Student: The target is a PD-(D/E)XK nuclease domain-containing protein from Pseudoalteromonas.

Target sequence: MDKQLALFNEIPSQKQNKETPKESNSRFCKDLEELLITLGFIETDNNNPDKNQFKKRAQYKDMYDSKRHSAFLLNHNIHGLLRIEAHRQVQSGSVDQKFPFFLESLKNAPEKKAILVFEGNGYKKEAFKWLLDNAEKTKNKKINVFGTIDTFIDYIKC

Starting minibinder: SPLSPAQRRALGRRLVGIARRLMRVARMLLQMNRRRGDNSPQGRRNNRAIRQMIRRLRKAIREGDNEKFAAVVTQVRREQRAILLQ

The predicted pose of the binder on its target:
């Protein structure tokens, strides 16, 4: 009984499938927030987080110098300041079309390290390969792209 | 120090919010194990513990006892951290 219930609750219900893409991404960011807290990071309202702290919806300027909020700005004890963008794509289309925008916007961020973390399997392999290749080519900034939460966790848990 | 009735209700609402997020993290951990294909004895122990976390959090929400609820939230967060750091 409890085992089947836990598995059933693990899978998004039909009511969750009515989420807009924006609502789905907001929920993903909230789940990542709880993950950071569980790993021992401390939420702050400070735009300049201290070590082991993170600010959610942290403001920066995108590629057009317009105001944008990253999911987090995390001051990691080992990695230093990390500008973190988080995006969920369950179905193909809209998020992978924005990969160039995400990459160029992170290049414009002031931090020396940035992260793109994705959930879902909806992105095109060619678009994701383009993103990996172009993130690797970025000079004067390390942009890490994680296609799964597992690899993101492995990177920040240290 | 005693909380006012309004403060107790606000604490209860915060605890429910935290518990719901912890249950979503628990489901994420189950999904991660499934994706990895982890059928080891440790992976099976982790899955059982995670399902128990969900049951304990749901029970705490139903019962509405803030003191016991806060203890459950604290314990679950500690257990999830231990699994995440494996």
């Amino acid at each position: 009984m409890d085992k089947q219930l836990a598995l059933f609750n693990e899978i998004p219900s039909q009511k969750q499938n009515k989420e807009t893409p924006k609502e789905s991404n907001s929920r993903f960011c909230k789940d990542l927030e709880e993950l950071l807290i569980t790993l021992g990071f401390i939420e702050t309202d400070n735009n300049n987080p201290d070590k082991n702290q993170f600010k959610k919806r942290a403001q920066y300027k995108d590629m057009y110098d317009s105001k944008r909020h990253s999911a987090f700005l995390l001051n990691h004890n080992i990695h230093g300041l990390l500008r973190i963008e988080a995006h969920r794509q369950v179905q193909s289309g809209s998020v992978d079309q924005k990969f160039p925008f995400f990459l160029e916007s992170l290049k414009n961020a002031p931090e020396k390290k940035a992260i793109l973390v994705f959930e879902g399997n909806g992105y095109k392999k060619e678009a994701f390969k383009w993103l990996l290749d172009n993130a690797e080519k970025t000079k004067n900034k390390k942009i890490n792209v994680f296609g799964t939460i597992d690899t993101f966790i492995d990177y920040i848990k240290c | 120090s005693p909380l006012s009735p309004a403060q107790r209700r606000a604490l209860g609402r915060r605890l429910v919010g935290i518990a719901r997020r912890l249950m979503r993290v628990a489901r994420m951990l189950l999904q991660m194990n499934r994706r990895r294909g982890d059928n080891s004895p440790q992976g099976r122990r982790n899955n059982r513990a995670i399902r128990q976390m969900i049951r304990r959090l749901r029970k705490a929400i139903r019962e509405g006892d803030n003191e016991k609820f806060a203890a459950v939230v604290t314990q679950v967060r500690r257990e999830q951290r231990a699994i995440l750091l494996q």

Tutor: The structures and binding effects, however plausible, are predictions rather than measurements.

Student: Is binding lower or higher with tyrosine in place of the binder's Met28 and serine in place of Arg58?

Tutor: Neither; it is predicted to be essentially the same, so the starting design remains the current lead. On helix 1, tyrosine keeps methionine's contacts with target Asp31 and Ile149 and adds Glu119 as the pose shifts. Position 58, on helix 2, makes no steady contact either way.

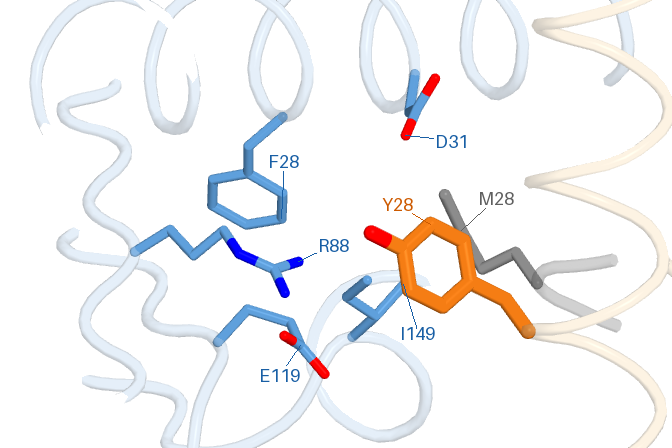
Tyrosine (orange) in place of Met28 (gray), with target residues including Asp31, Glu119 and Ile149 (blue). These views use one predicted model apiece and draw its polar contacts as dashes; the text goes by what most predictions agree on, which may be fewer bonds.

Student: Would leucine in place of Val25 be worth keeping?

Tutor: Yes, predicted binding improves greatly, and this mutant becomes the current lead. On helix 1, valine rests against target Glu34, whereas leucine reaches Leu35 and Thr38. The longer side chain probably covers that partly nonpolar patch better.

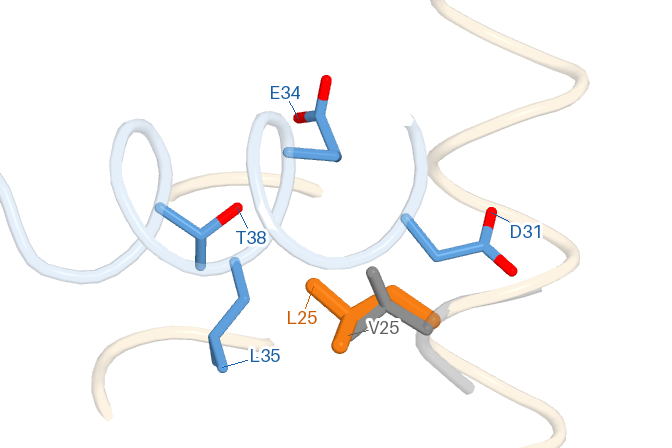
Leucine in place of Val25, with target Glu34, Leu35 and Thr38.

Student: Is glutamine in place of Leu22 likely to make the binder stickier?

Tutor: Yes, it is predicted to be stickier, and joins Leu25 in the current lead. Leucine on helix 1 lies against target Glu34, which glutamine only grazes. A modest polar side chain may suit that charged neighbor better.

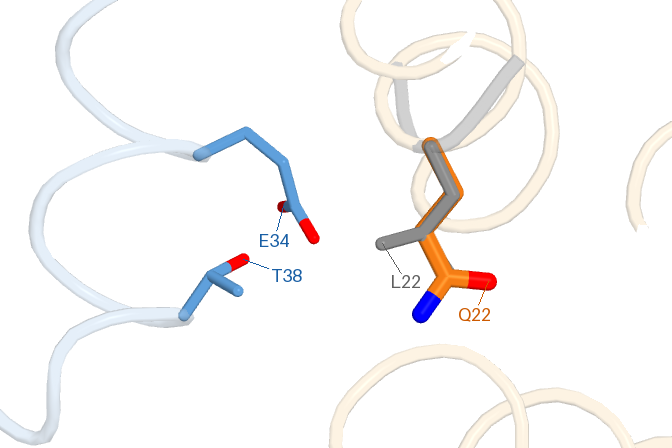
Glutamine in place of Leu22, with target Glu34 and Thr38.

Student: Is binding lower or higher with valine back in place of Leu25?

Tutor: Lower, as modelled. The binder shifts, and valine touches target Glu34 but misses Leu35 and Thr38, suggesting that reach matters.

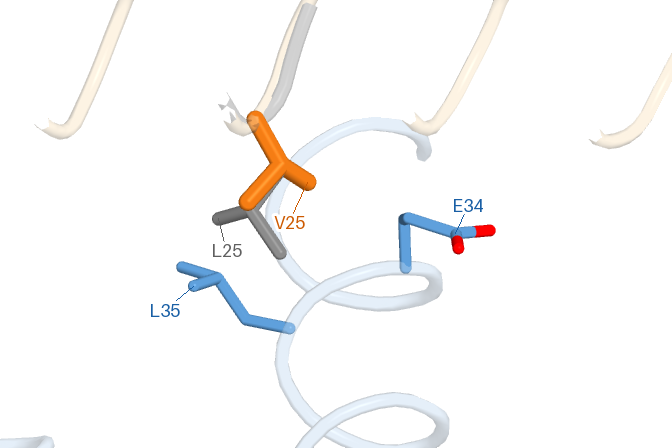
Valine in place of Leu25, with target Glu34 and Leu35.

Student: Would valine in place of Arg21 be worth adopting?

Tutor: No, predicted binding declines sharply. This helix 1 arginine lies against target Lys30 and forms a salt bridge with Glu34. Short, nonpolar valine does neither, meeting target Met63 in a shifted pose.

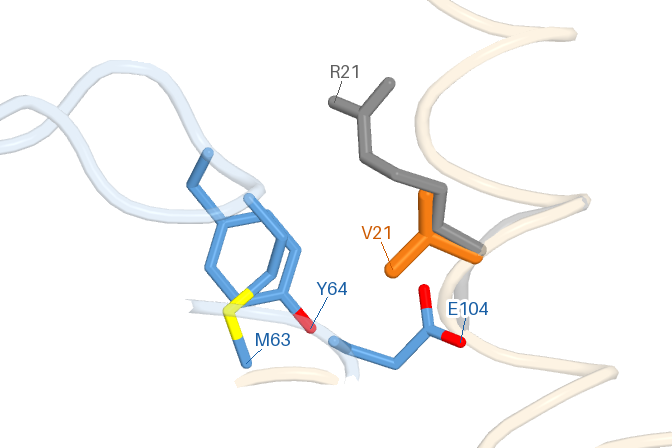
Valine in place of Arg21, with target Met63, Tyr64 and Glu104.

Student: Is isoleucine in place of Arg81 likely to make the binder stickier?

Tutor: No, it is expected to be far less sticky. From helix 3, arginine contacts target Thr38 and Leu39 and hydrogen-bonds to the Leu39 backbone. Isoleucine's side chain cannot make that bond, a possible cause, though the mutant cannot be placed reliably.

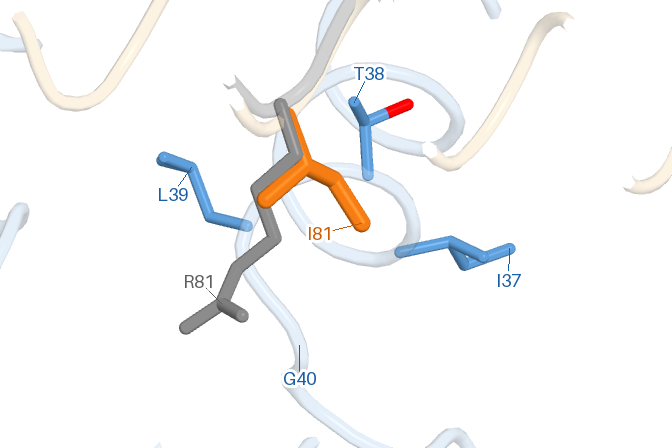
Isoleucine in place of Arg81, overlaid on the earlier pose, with target Thr38 and Leu39.

Student: Does binding fall or rise with histidine in place of Gln22 and asparagine in place of Leu25?

Tutor: Computed binding falls steeply, and no trustworthy pose emerges. Polar asparagine may be a poor partner for target Leu35, but the two replacements cannot be judged separately.

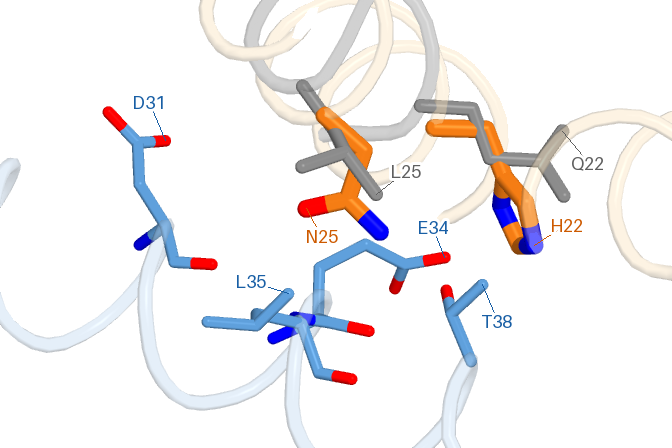
Histidine in place of Gln22 and asparagine in place of Leu25, overlaid on the earlier pose, with target Glu34 and Leu35.

Student: Would threonine in place of Leu25, with lysine in place of Arg77, be worth keeping?

Tutor: No, predicted binding declines. Threonine only brushes target Glu34 and Leu35. On helix 3, lysine loses arginine's salt bridge to target Glu34 and scarcely reaches Ile37 and Thr38. Either replacement could be responsible.

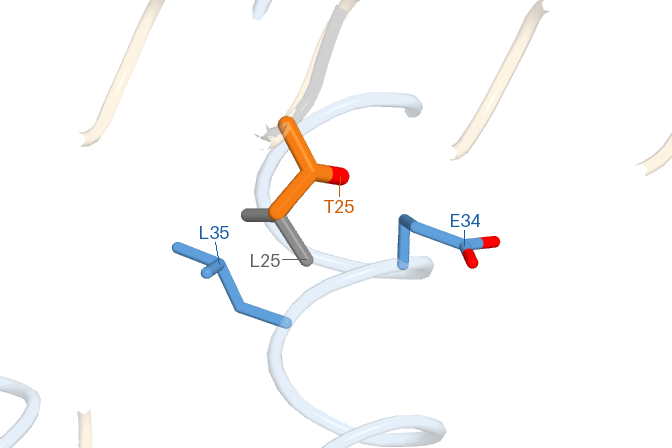
Threonine in place of Leu25, with target Glu34 and Leu35.

Student: Is isoleucine in place of Leu25 likely to add stickiness?

Tutor: No, predicted binding is about unchanged, so leucine stays. Isoleucine loses target Thr38 in a shifted pose but holds Glu34 and Leu35. A nonpolar side chain of this size apparently suffices.

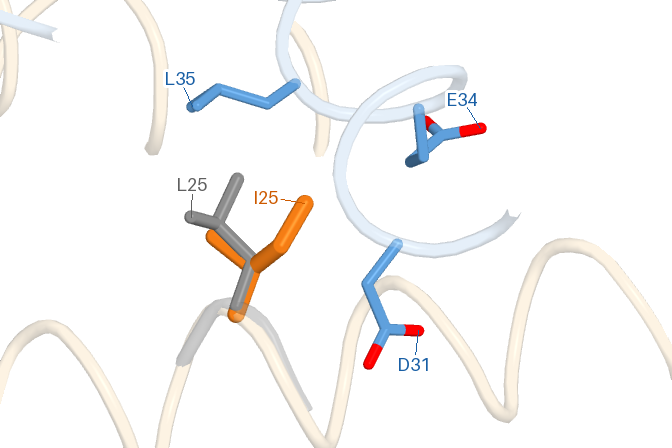
Isoleucine in place of Leu25, with target Asp31, Glu34 and Leu35.

Student: Is binding lower or higher with lysine in place of Arg21?

Tutor: Much lower, by prediction. Lysine still touches target Glu34, but the pose shifts, and the salt bridge and the contact with target Lys30 disappear. Positive charge alone seems insufficient.

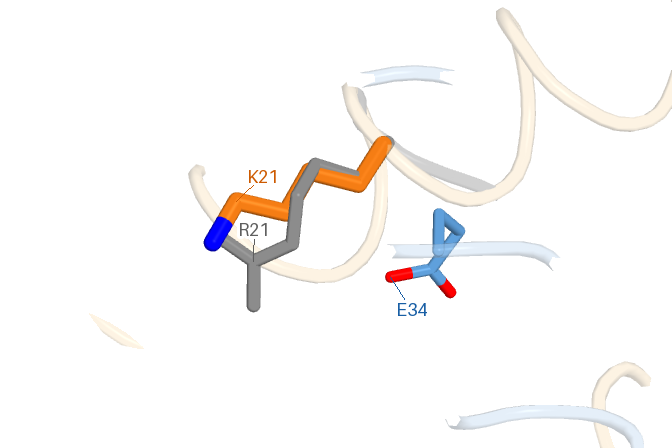
Lysine in place of Arg21, with target Glu34.

Student: Would glutamate in place of Arg21 be worth adopting?

Tutor: Not especially; modelled binding barely changes, and the current lead stands. Glutamate lies against target Lys30 and Glu34 as arginine does, despite the like charge of nearby Asp31. Fit may therefore matter more here than the salt bridge.

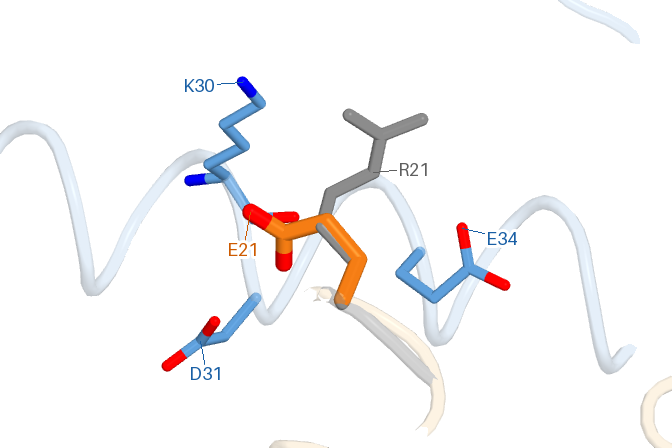
Glutamate in place of Arg21, with target Lys30, Asp31 and Glu34.

Student: Is tyrosine in place of Leu25 likely to make the binder stickier?

Tutor: No, it is predicted to be far less sticky. The binder sits differently, with tyrosine against target Met63, Pro100, Phe101 and Glu104. The ring may be too bulky for leucine's spot.

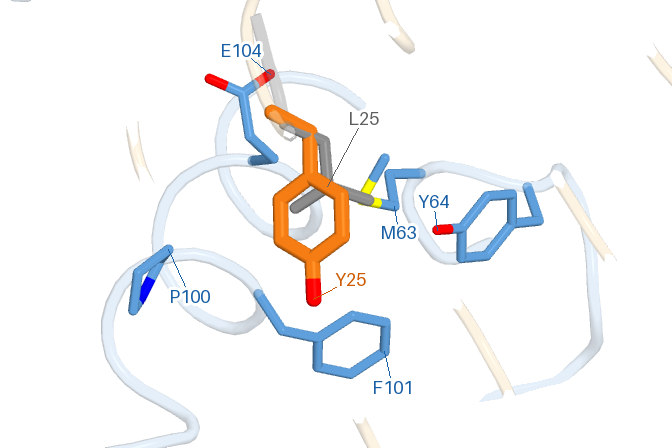
Tyrosine in place of Leu25, with target Met63, Pro100, Phe101 and Glu104.

Student: Is binding lower or higher with tyrosine in place of Arg81?

Tutor: Lower, as computed. The pose shifts, and tyrosine hydrogen-bonds to target Asp62 and leans on Tyr64. That apparently fails to make up for arginine's hold on target Thr38 and Leu39.

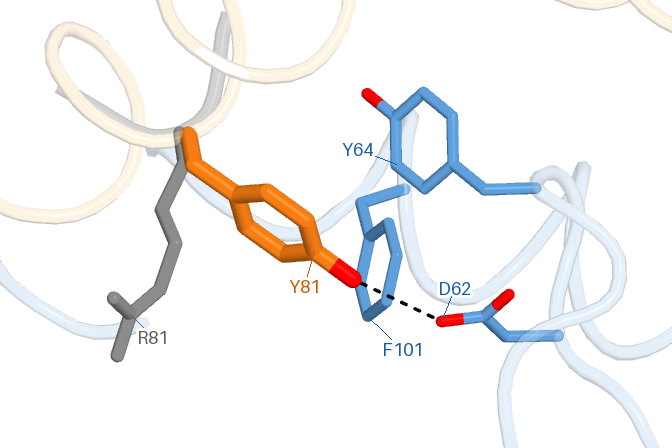
Tyrosine in place of Arg81, with target Asp62 and Tyr64.

Student: Would tyrosine in place of Gln22 be worth keeping?

Tutor: No, predicted binding drops greatly. Glutamine only skims target Glu34 and the mutant's placement is uncertain, so the contacts don't explain the loss.

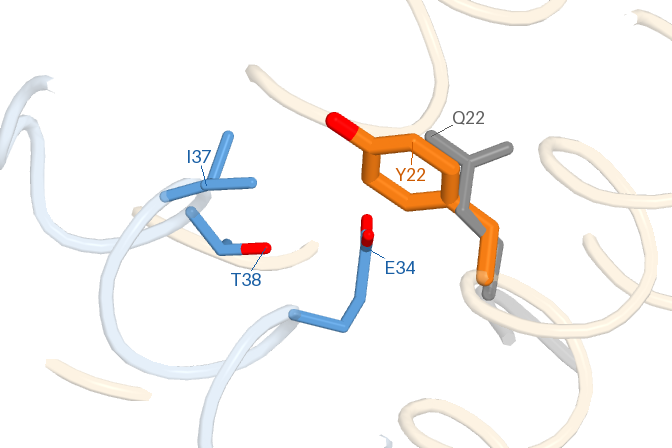
Tyrosine in place of Gln22, overlaid on the earlier pose, with target Glu34, Ile37 and Thr38.

Student: Are valine in place of Ile50 and arginine in place of Gln52 likely to add stickiness?

Tutor: No, binding is expected to stay about the same, and neither is kept. Both helix 2 positions lack lasting contact with the target, before and after.

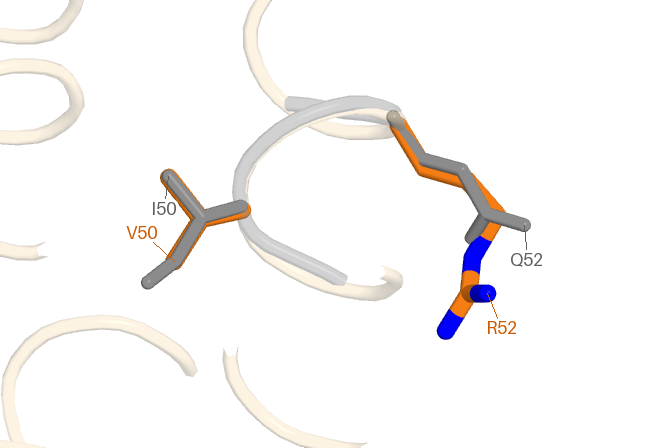
Valine in place of Ile50 and arginine in place of Gln52, with no target residue close enough to draw.

Student: Does binding fall or rise with histidine in place of Leu25?

Tutor: It is predicted to fall sharply. Histidine still reaches target Leu35 and Thr38, but the binder shifts, and its Arg21 and Arg36 lose their salt bridges to target Glu34 and Asp150. A polar ring probably fits this patch poorly.

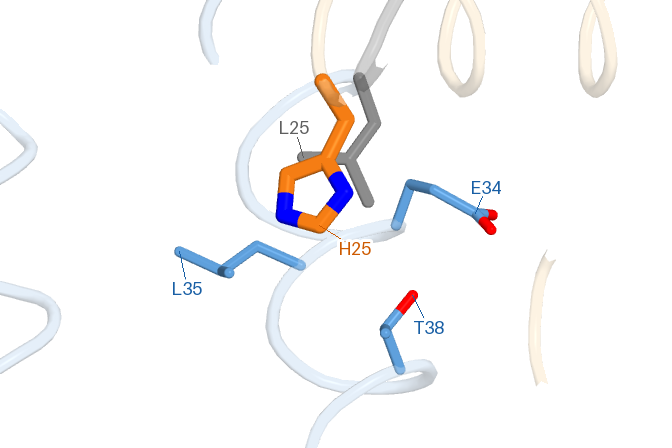
Histidine in place of Leu25, with target Glu34, Leu35 and Thr38.

Student: Would serine in place of Arg21, with phenylalanine in place of Met28, be worth adopting?

Tutor: Yes, predicted binding improves greatly, making this the current lead. Serine trades the salt bridge with target Glu34 for a hydrogen bond to Asp31, while touching both. Where methionine meets only target Ile149, phenylalanine spans Ile149, Asp150 and Ile153, plausibly burying more nonpolar surface. The pose shifts, and binder Gln22 gains a hydrogen bond to target Glu34. Neither replacement can be credited alone.

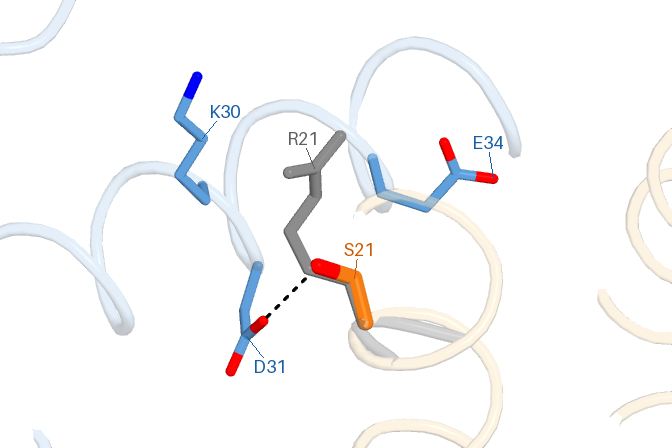
Serine in place of Arg21, with target Lys30, Asp31 and Glu34.

Student: Are arginine in place of Ser21 and serine in place of Phe28 likely to make the binder stickier?

Tutor: No, it is modelled as far less sticky. Arginine regains its salt bridge to target Glu34, but binder Ser28 has no steady contact and Gln22 loses its hydrogen bond. Losing the ring's packing probably matters, though this pair doesn't isolate it.

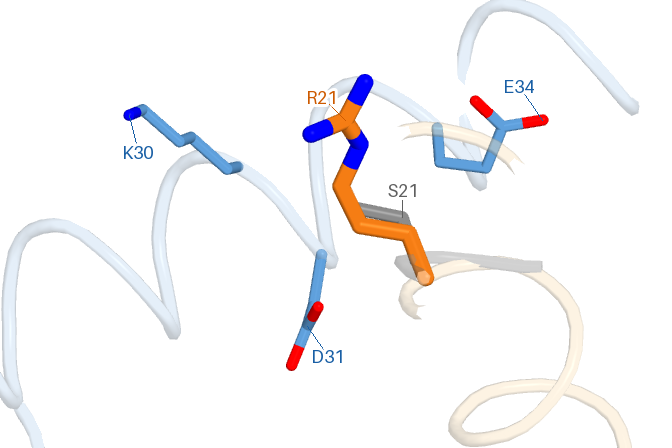
Arginine in place of Ser21, with target Lys30, Asp31 and Glu34.

Student: Which design is best overall?

Tutor: The one carrying Ser21, Gln22, Leu25 and Phe28, which is predicted to bind far better than the starting design.

Final sequence: SPLSPAQRRALGRRLVGIARSQMRLARFLLQMNRRRGDNSPQGRRNNRAIRQMIRRLRKAIREGDNEKFAAVVTQVRREQRAILLQ

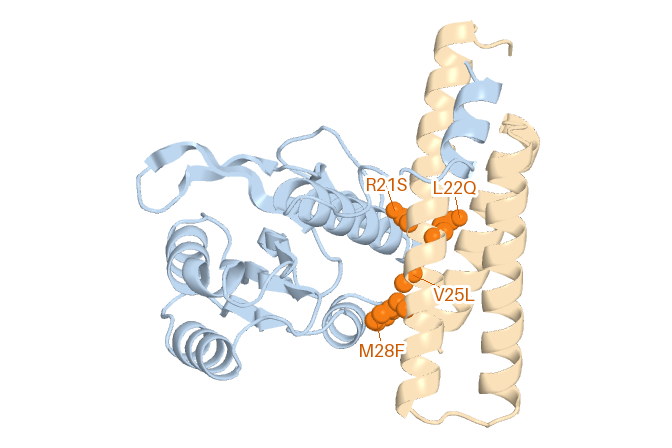
The final complex, with the target pale blue, the binder pale orange and side chains that differ from the start as orange spheres.

Student: What does this target want from a binder?

Tutor: On helix 1, the predictions favor leucine or isoleucine at position 25, against target Leu35. They favor phenylalanine at 28, over target Ile149 and Ile153, paired with serine at 21 beside target Asp31, and polar glutamine at 22 beside target Glu34. On helix 3, they favor keeping Arg81 at the backbone of target Leu39 and, less certainly, Arg77 at target Glu34. Binder Arg24, Met32, Leu84 and Leu85 also line the interface, but no mutant tests them.

The predictions disfavor short, polar or aromatic side chains at binder position 25, valine or lysine at 21, tyrosine at 22, isoleucine or tyrosine at 81, and probably a tiny side chain at 28.